A tryptophan in a loop of a DUF35 domain-containing protein from Kitasatospora is the landmark of the site this nanobody is designed against. Every structure and binding outcome here comes from computer prediction, not experiment.

Target: MNQTLAAAPAEAETVLRYRQCRWCSSPTEHFRLLCPVCGSTDMVEQSSAGFGVVRRVGAVVRSEVLEHRIRQSCAITLDEGLTIPAVVTASRYEVVPIGTRVRLHAASGEQETAEFRLA

Starting nanobody: QVQLQESGGGLVQPGGSLRLSCAASGSTISTYVMGWYRQDPGKGRELVALINPKGKTNYAGSVKGRFTISRDNAKNTVYLEMSSLKPEDTAVYYCNARRLDPDGILLDFWGQGTQVTVSS

Predicted starting complex, target first:
Amino acid sequence: MNQTLAAAPAEAETVLRYRQCRWCSSPTEHFRLLCPVCGSTDMVEQSSAGFGVVRRVGAVVRSEVLEHRIRQSCAITLDEGLTIPAVVTASRYEVVPIGTRVRLHAASGEQETAEFRLA
Amino acid sequence: QVQLQESGGGLVQPGGSLRLSCAASGSTISTYVMGWYRQDPGKGRELVALINPKGKTNYAGSVKGRFTISRDNAKNTVYLEMSSLKPEDTAVYYCNARRLDPDGILLDFWGQGTQVTVSS
């Protein structure tokens, strides 16, 4: 209790943000100013729980610097209903087919694609 | 793919009432945001009223209190009850259905329009 008198910095969590229309509940990318469905400007920032499923699988790119990890471009449908481009990082022995349950490992910042791992 | 067909337009005197209907086919509208828009010749379409899947409504300020949007999902139909009509309500009225698909692509369907004329 004592050291929290000032606005203490909370430990930053990996958080994926999106916007949700307060009127129609449609989720959308966090950069949109208007709801694409109803045109409302009454948009609220939301934090995704960071869980989703692989909806589409793209190119496989291996990281060869330090590990036997495989990076794979994917489209992830978040539990909140928004499909986003992402990268799934798994070990070289793991399979990441469509429908695989994934969990956010690192949120995108500065135009970087969000990274997910097997849940 | 949703096909929308408006009906119920016509000529009415100021202060009169009309009921527009929008019959949908091809898919159920229960998950769509439904709307009525109107357009004068040479102008852009103006929002009149919206109704979301849960029945919540929103109206343009110029029609609030005079117009009522409603939906009947069992009949796959949306209505616009118009009362206290004014000459400035004269326009072609369009029904619209919108939602996002799971990939975030906007599904956006329009009807052909129905003319409403409020004569002075």
């Amino acid at each position: 209790m004592n050291q929290t008198l000032a606005a203490a910095p909370a430990e930053a969590e990996t958080v994926l943000r999106y916007r949700q229309c307060r009127w129609c509940s449609s989720p959308t990318e966090h950069f949109r100013l208007l709801c694409p469905v109803c045109g409302s400007t009454d948009m609220v920032e939301q934090s995704s729980a960071g869980f989703g499923v692989v909806r589409r699988v793209g190119a496989v790119v291996r990281s060869e610097v330090l590990e036997h990890r495989i990076r794979q471009s994917c489209a992830i449908t978040l539990d909140e209903g928004l499909t986003i481009p992402a990268v799934v990082t798994a070990s070289r022995y793991e399979v990441v087919p469509i429908g695989t349950r994934v969990r956010l490992h690192a949120a995108s910042g500065e135009q970087e694609t969000a990274e997910f791992r097997l849940a | 793919q949703v096909q929308l067909q408006e009906s119920g337009g016509g000529l009415v005197q100021p202060g009169g009432s009309l009921r527009l209907s929008c019959a949908a086919s091809g898919s159920t509208i229960s998950t769509y945001v439904m709307g009525w828009y109107r357009q004068d010749p040479g102008k852009g379409r103006e929002l009149v009223a919206l109704i979301n899947p849960k029945g919540k409504t929103n109206y343009a300020g110029s029609v609030k209190g005079r117009f009522t949007i409603s939906r009947d999902n069992a009949k796959n139909t949306v209505y616009l009850e118009m009362s206290s009509l004014k000459p400035e309500d004269t326009a072609v009225y369009y029904c619209n259905a919108r939602r996002l698909d799971p990939d975030g692509i906007l599904l956006d369907f329009w009807g052909q329009g129905t003319q409403v004329t409020v004569s002075s």

Numbering is sequential along each chain. Initially, the nanobody's CDR1 and CDR2 surround that tryptophan, W23, while CDR3 runs from target V37 to R55 and T83. Each variant is compared with the parent sequence, the best design so far.

## Positions 58 and 106

Problem: Binder N58 rests against target W23, and binder L106 against target V37. What do N58Y and L106N do together?

Solution: The variant is a poorer predicted binder, with no reliable pose. Polar asparagine may suit the nonpolar valine badly, though either substitution could be responsible.

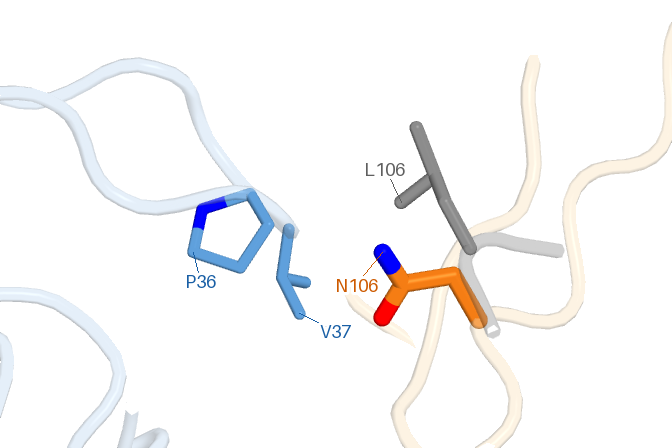
L106N near target P36 and V37, with the old side chain gray, the new one orange and target residues blue. Only one of the repeated predictions is pictured each time, with dashes for its possible hydrogen bonds; the text follows the consensus of the predictions, so the two can differ.

## Positions 33 and 107

Problem: Binder V33 contacts target W23 and V37, while binder L107 has no consistent partner. How does V33P with L107E fare?

Solution: The pair is expected to hurt greatly, and the pose becomes uncertain. Proline lacks a backbone NH and may distort this part of the binder.

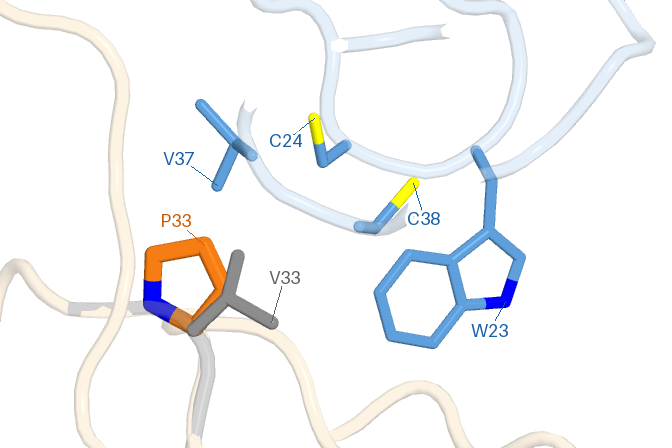
V33P laid onto the earlier pose, near target W23, C24, V37 and C38.

## Positions 52 and 100

Problem: Binder N52 touches target W23 and hydrogen-bonds to its backbone, and binder L100 lies against target P36 and V37. What follows from N52Y and L100Q?

Solution: This is a far poorer predicted binder, without a dependable pose. Tyrosine may be too long for the hydrogen bond, and glutamine too polar for the hydrophobic patch.

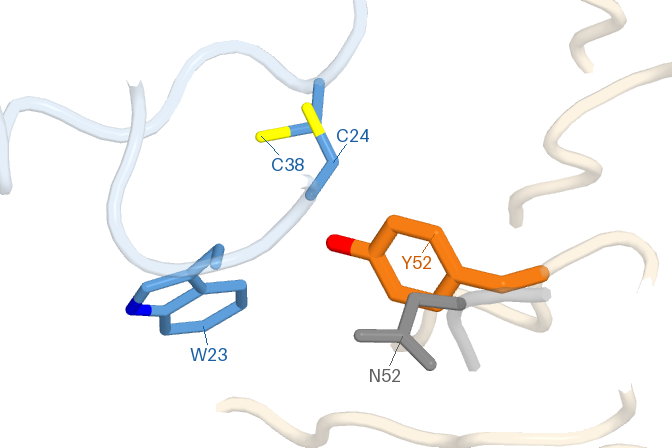
N52Y beside target W23, C24 and C38.

## Positions 33 and 51

Problem: Binder V33 meets target W23 and V37, while binder I51 only grazes W23. What about V33L with I51V?

Solution: These substitutions are expected to hurt, and no clear pose emerges. Both keep hydrophobic character, so shape may be the issue.

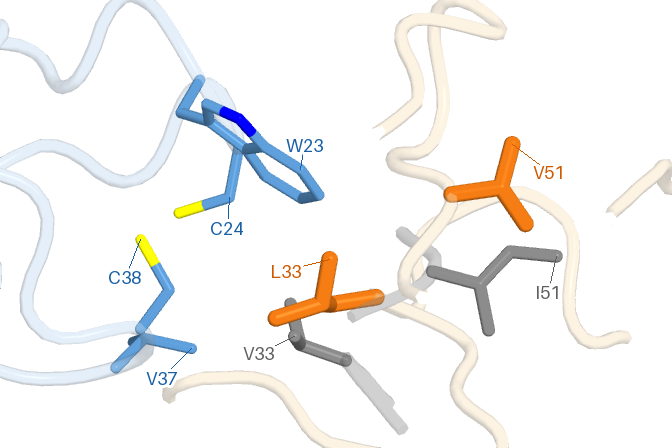
V33L and I51V near target W23, C24, V37 and C38.

## Positions 50 and 106

Problem: Binder L50 sits against target W23 and C38, and binder L106 against target V37. How do L50F and L106V compare?

Solution: They make a poorer predicted binder whose placement is uncertain. Phenylalanine might crowd W23, or the shorter valine might fall short of V37.

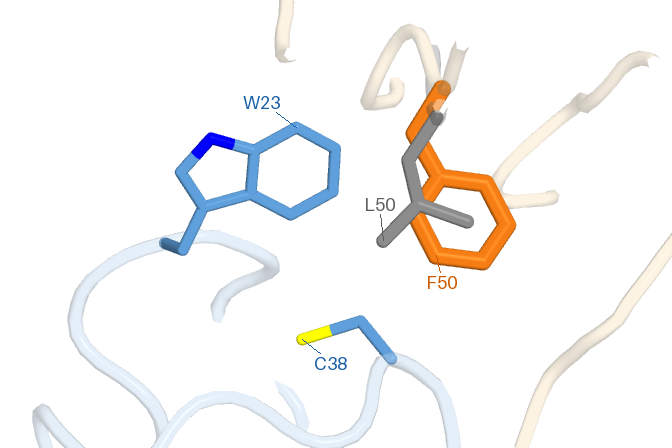
L50F beside target W23 and C38.

## Positions 100 and 107

Problem: Binder L100 touches target P36 and V37, and binder L107 has no lasting contact. What happens with L100I and L107E?

Solution: The variant is a better predicted binder and becomes the parent sequence. I100 contacts target P27 and V37, perhaps fitting better because it branches nearer the backbone, while E107 finds no steady partner. Binder D103 gains a backbone hydrogen bond to target T77, and binder P102 loses one to T83. Tolerance of E107 here points to V33P as the earlier pairing's problem.

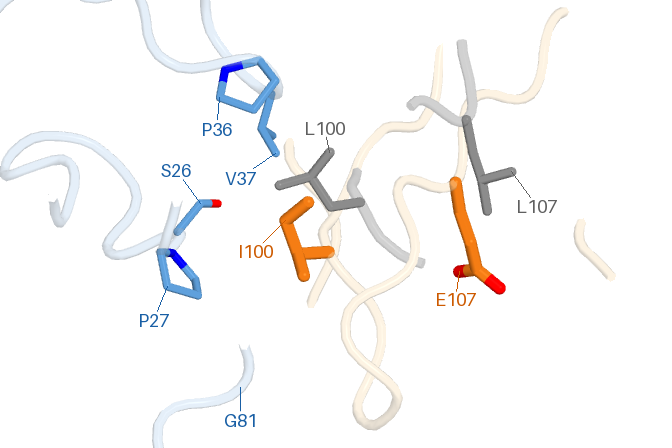
L100I and L107E, with target S26, P27, P36, V37 and G81.

## Positions 57 and 104

Problem: Binder T57 brushes target W23, and binder G104 skims target T77, G81 and T83. What do T57R and G104Y bring?

Solution: They are expected to hurt. Binder R57 and Y104 only graze target W23 and T83 respectively, and binder D103 loses its bond to T77. The added bulk may shift CDR3 without improving packing.

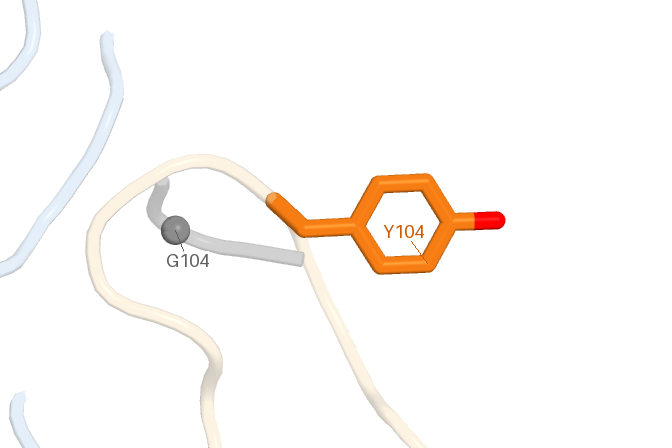
G104Y, with the old binder laid onto the new pose and no target residue close enough to draw.

## Positions 103 and 104

Problem: Binder D103 forms a salt bridge with target R55 and backbone hydrogen bonds to T77 and T83, beside the lightly touching G104. How do D103S and G104W fare?

Solution: A poorer predicted binder results. S103 hydrogen-bonds to target R56, and W104 reaches target P27, T28, E29 and P85. This new packing apparently cannot replace the aspartate's charge pairing and backbone bonds.

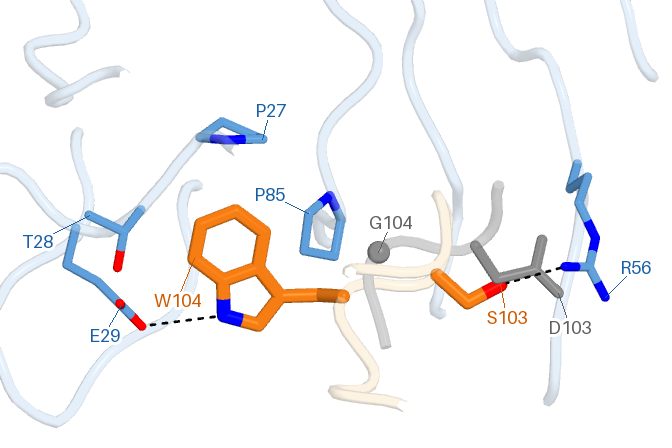
G104W and D103S near target P27, T28, E29, R56 and P85, with the old binder laid onto the new pose.

## Positions 33 and 52

Problem: Binder V33 and N52 both contact target W23, with V33 also touching V37 and N52 bonding to the W23 backbone. What comes of V33M and N52Y?

Solution: The combination is expected to hurt badly and yields no trustworthy pose. Two larger side chains may overfill the space around the tryptophan.

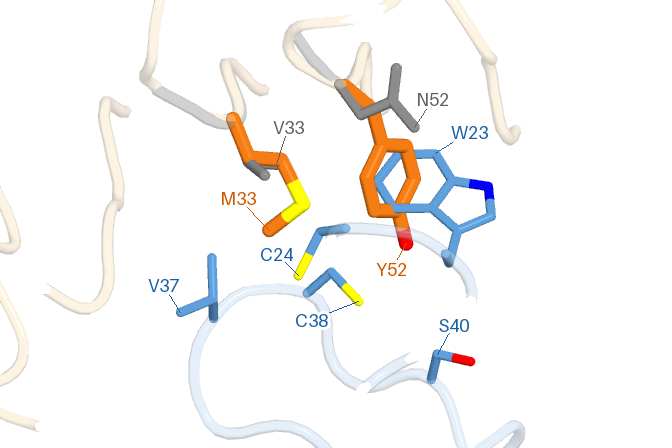
V33M and N52Y laid onto the earlier pose, near target W23, C24, V37, C38 and S40.

## Positions 50 and 104

Problem: Binder L50 contacts target W23 and C38, and binder G104 lies lightly by target T77, G81 and T83. What is the effect of L50M with G104R?

Solution: This variant is a poorer predicted binder. M50 keeps both contacts, and R104 forms a salt bridge with target E29 and bonds to the T83 backbone. Binder P102 also bonds to T83 and D103 pairs with target R56, but D103 loses its backbone bonds to T77 and T83, which may outweigh those gains.

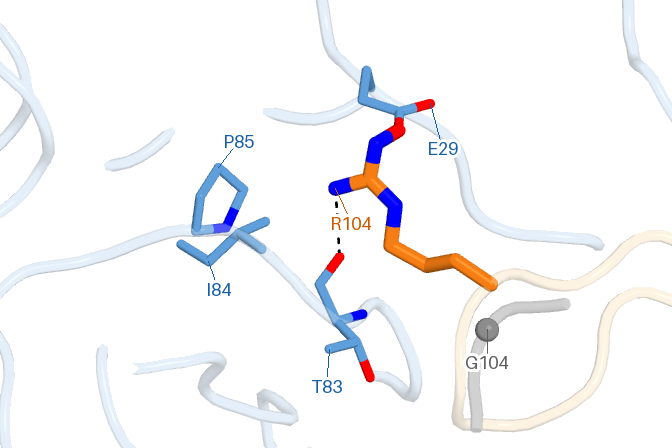
G104R near target E29, T83, I84 and P85, with the old binder laid onto the new pose.

## Positions 50 and 99

Problem: Binder L50 lies against target W23 and C38, while binder R99 scarcely reaches target V37. What do L50D and R99I do?

Solution: They give a much poorer predicted binder with no settled pose. Burying aspartate's charge against a nonpolar surface is a plausible cause.

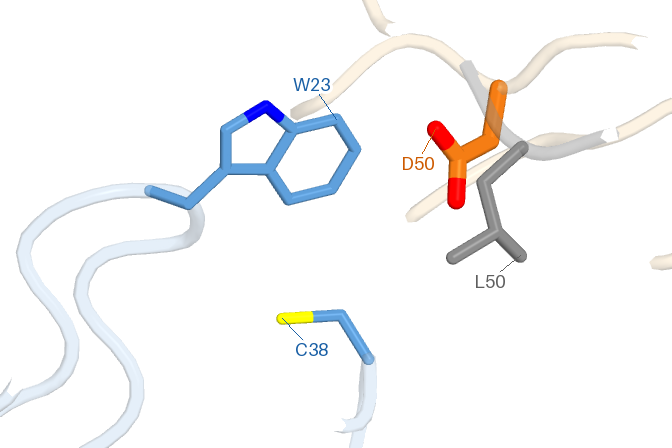
L50D beside target W23 and C38.

## Positions 58 and 105

Problem: Binder N58 now only brushes target W23, and binder I105 rests on target R55. How does N58H with I105F compare?

Solution: The pair is expected to help, and both enter the parent sequence. H58 packs against W23, while F105 spans target R55, R56 and T83. Flat rings can lie well against tryptophan and arginine, so either may contribute.

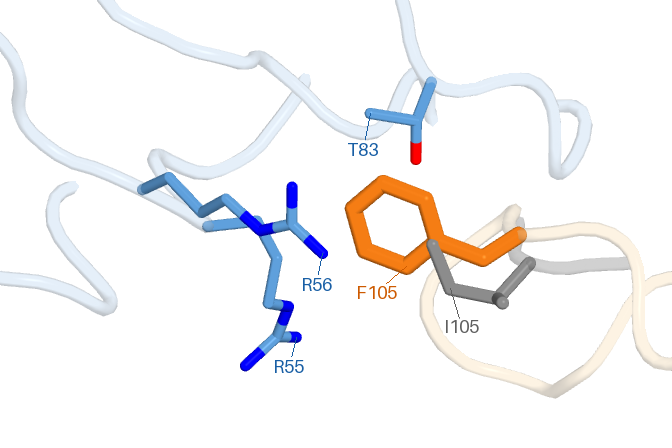
I105F with target R55, R56 and T83.

## Positions 56 and 101

Problem: Binder K56 leans on target W23, and binder D101 has no regular partner. What about K56R and D101N?

Solution: The result is a better predicted binder, and both are carried forward. Binder R56 still contacts W23, and N101 has no steady contact. Arginine's flat, charged end may suit the ring, but the unchanged contacts leave the gain unexplained.

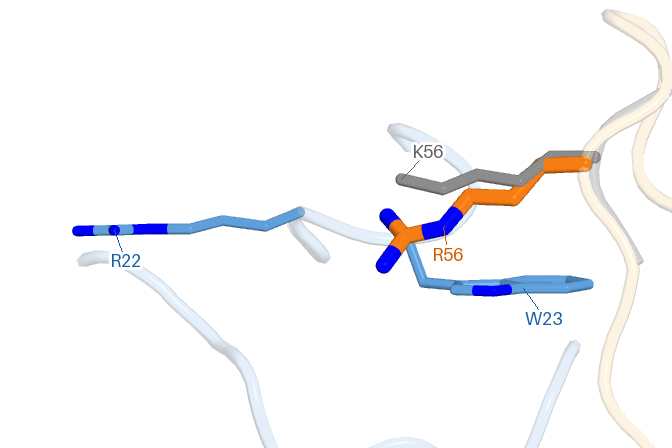
K56R beside target R22 and W23.

## Positions 100 and 105

Problem: Binder I100 touches target P27 and V37, and binder F105 covers target R55, R56 and T83. What follows from I100L and F105W?

Solution: Together they are expected to hurt. L100 keeps only P27, and W105 loses R55. Binder G104 loses the backbone bond it has formed with target T83, and binder L106 leaves target P36, suggesting a looser CDR3 fit.

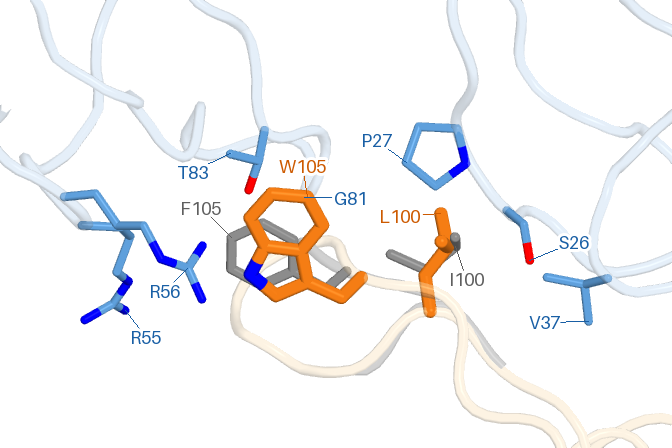
I100L and F105W, with target S26, P27, V37, R55, R56, G81 and T83.

## Positions 56 and 100

Problem: Binder R56 rests on target W23, and binder I100 bridges target P27 and V37. How do R56N and I100L fare?

Solution: They make a poorer predicted binder. N56 still touches W23, but binder H58 no longer does, and binder V33 loses target C24. Again L100 misses V37 and the G104 bond to target T83 disappears, hinting that isoleucine helps seat the loop.

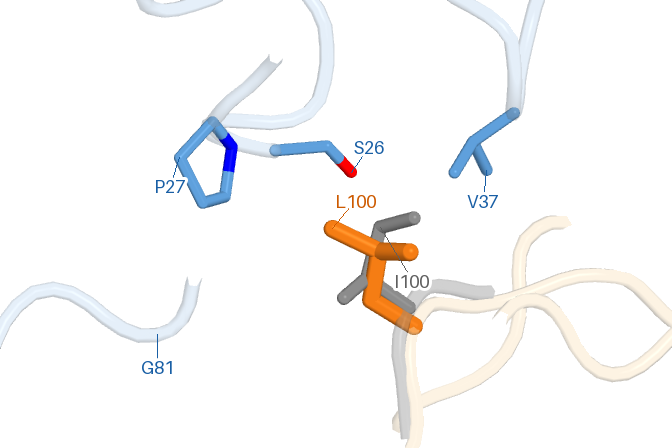
I100L near target S26, P27, V37 and G81.

## Positions 52 and 98

Problem: Binder N52 bonds to the target W23 backbone, and binder R98 lies against target V37. What happens with N52S and R98S?

Solution: The pair is expected to hurt severely. S52 touches W23 without the hydrogen bond, and S98 only grazes target P36 and V37. Serine is probably too short for one or both roles.

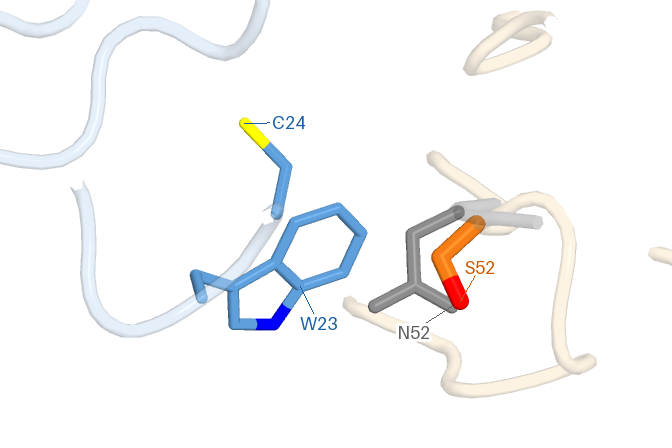
N52S beside target W23 and C24.

## Positions 103 and 104

Problem: Binder D103 pairs with target R55 and bonds through its backbone to T77 and T83, while binder G104 bonds backbone to backbone with T83. What do D103E and G104S do?

Solution: This is a far poorer predicted binder. E103 forms salt bridges with target R55 and R56 but lacks the backbone bonds, and S104 touches T83 and bonds to its backbone. Binder N52 gains target C24 and binder P102 bonds to T83, yet I100 loses P27 and F105 loses both arginines. Even small additions seem to displace the loop.

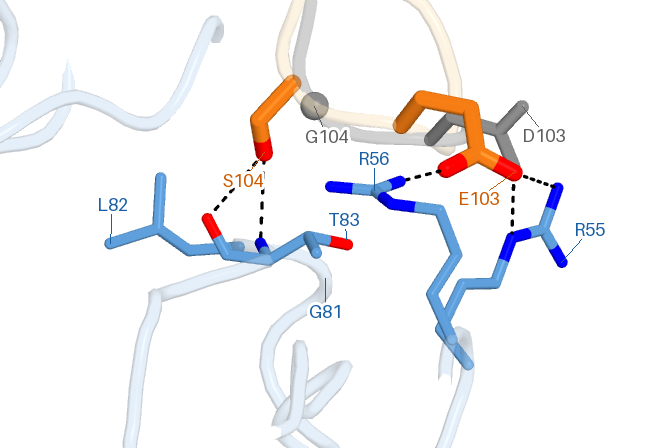
D103E and G104S near target R55, R56, G81, L82 and T83, with the old binder laid onto the new pose.

## What this target wants

The best design carries K56R, N58H, L100I, D101N, I105F and L107E. It is a far better predicted binder than the start, with a confidently modelled interface.

Final nanobody: QVQLQESGGGLVQPGGSLRLSCAASGSTISTYVMGWYRQDPGKGRELVALINPKGRTHYAGSVKGRFTISRDNAKNTVYLEMSSLKPEDTAVYYCNARRINPDGFLEDFWGQGTQVTVSS

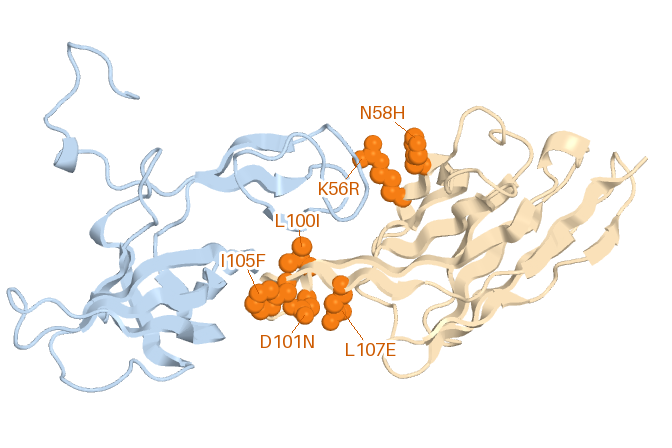
The final complex, target pale blue and binder pale orange, with side chains that differ from the start as orange spheres.

Because substitutions come in pairs, individual preferences are inferences. Around target W23, the predictions favor compact hydrophobic binder residues V33 and L50, N52 for the backbone hydrogen bond, and flat-ended R56 and H58. On the patch formed by target P27, P36 and V37, they favor binder I100 and L106, with long R98 alongside.

At target R55, R56, T77 and T83, they favor a short acid at binder position 103, glycine at 104 and phenylalanine at 105. They disfavor extra bulk at binder 33 or 52, negative charge at 50, and any side chain tried at 104. Extra salt bridges are not expected to help when they cost CDR3 its backbone hydrogen bonds.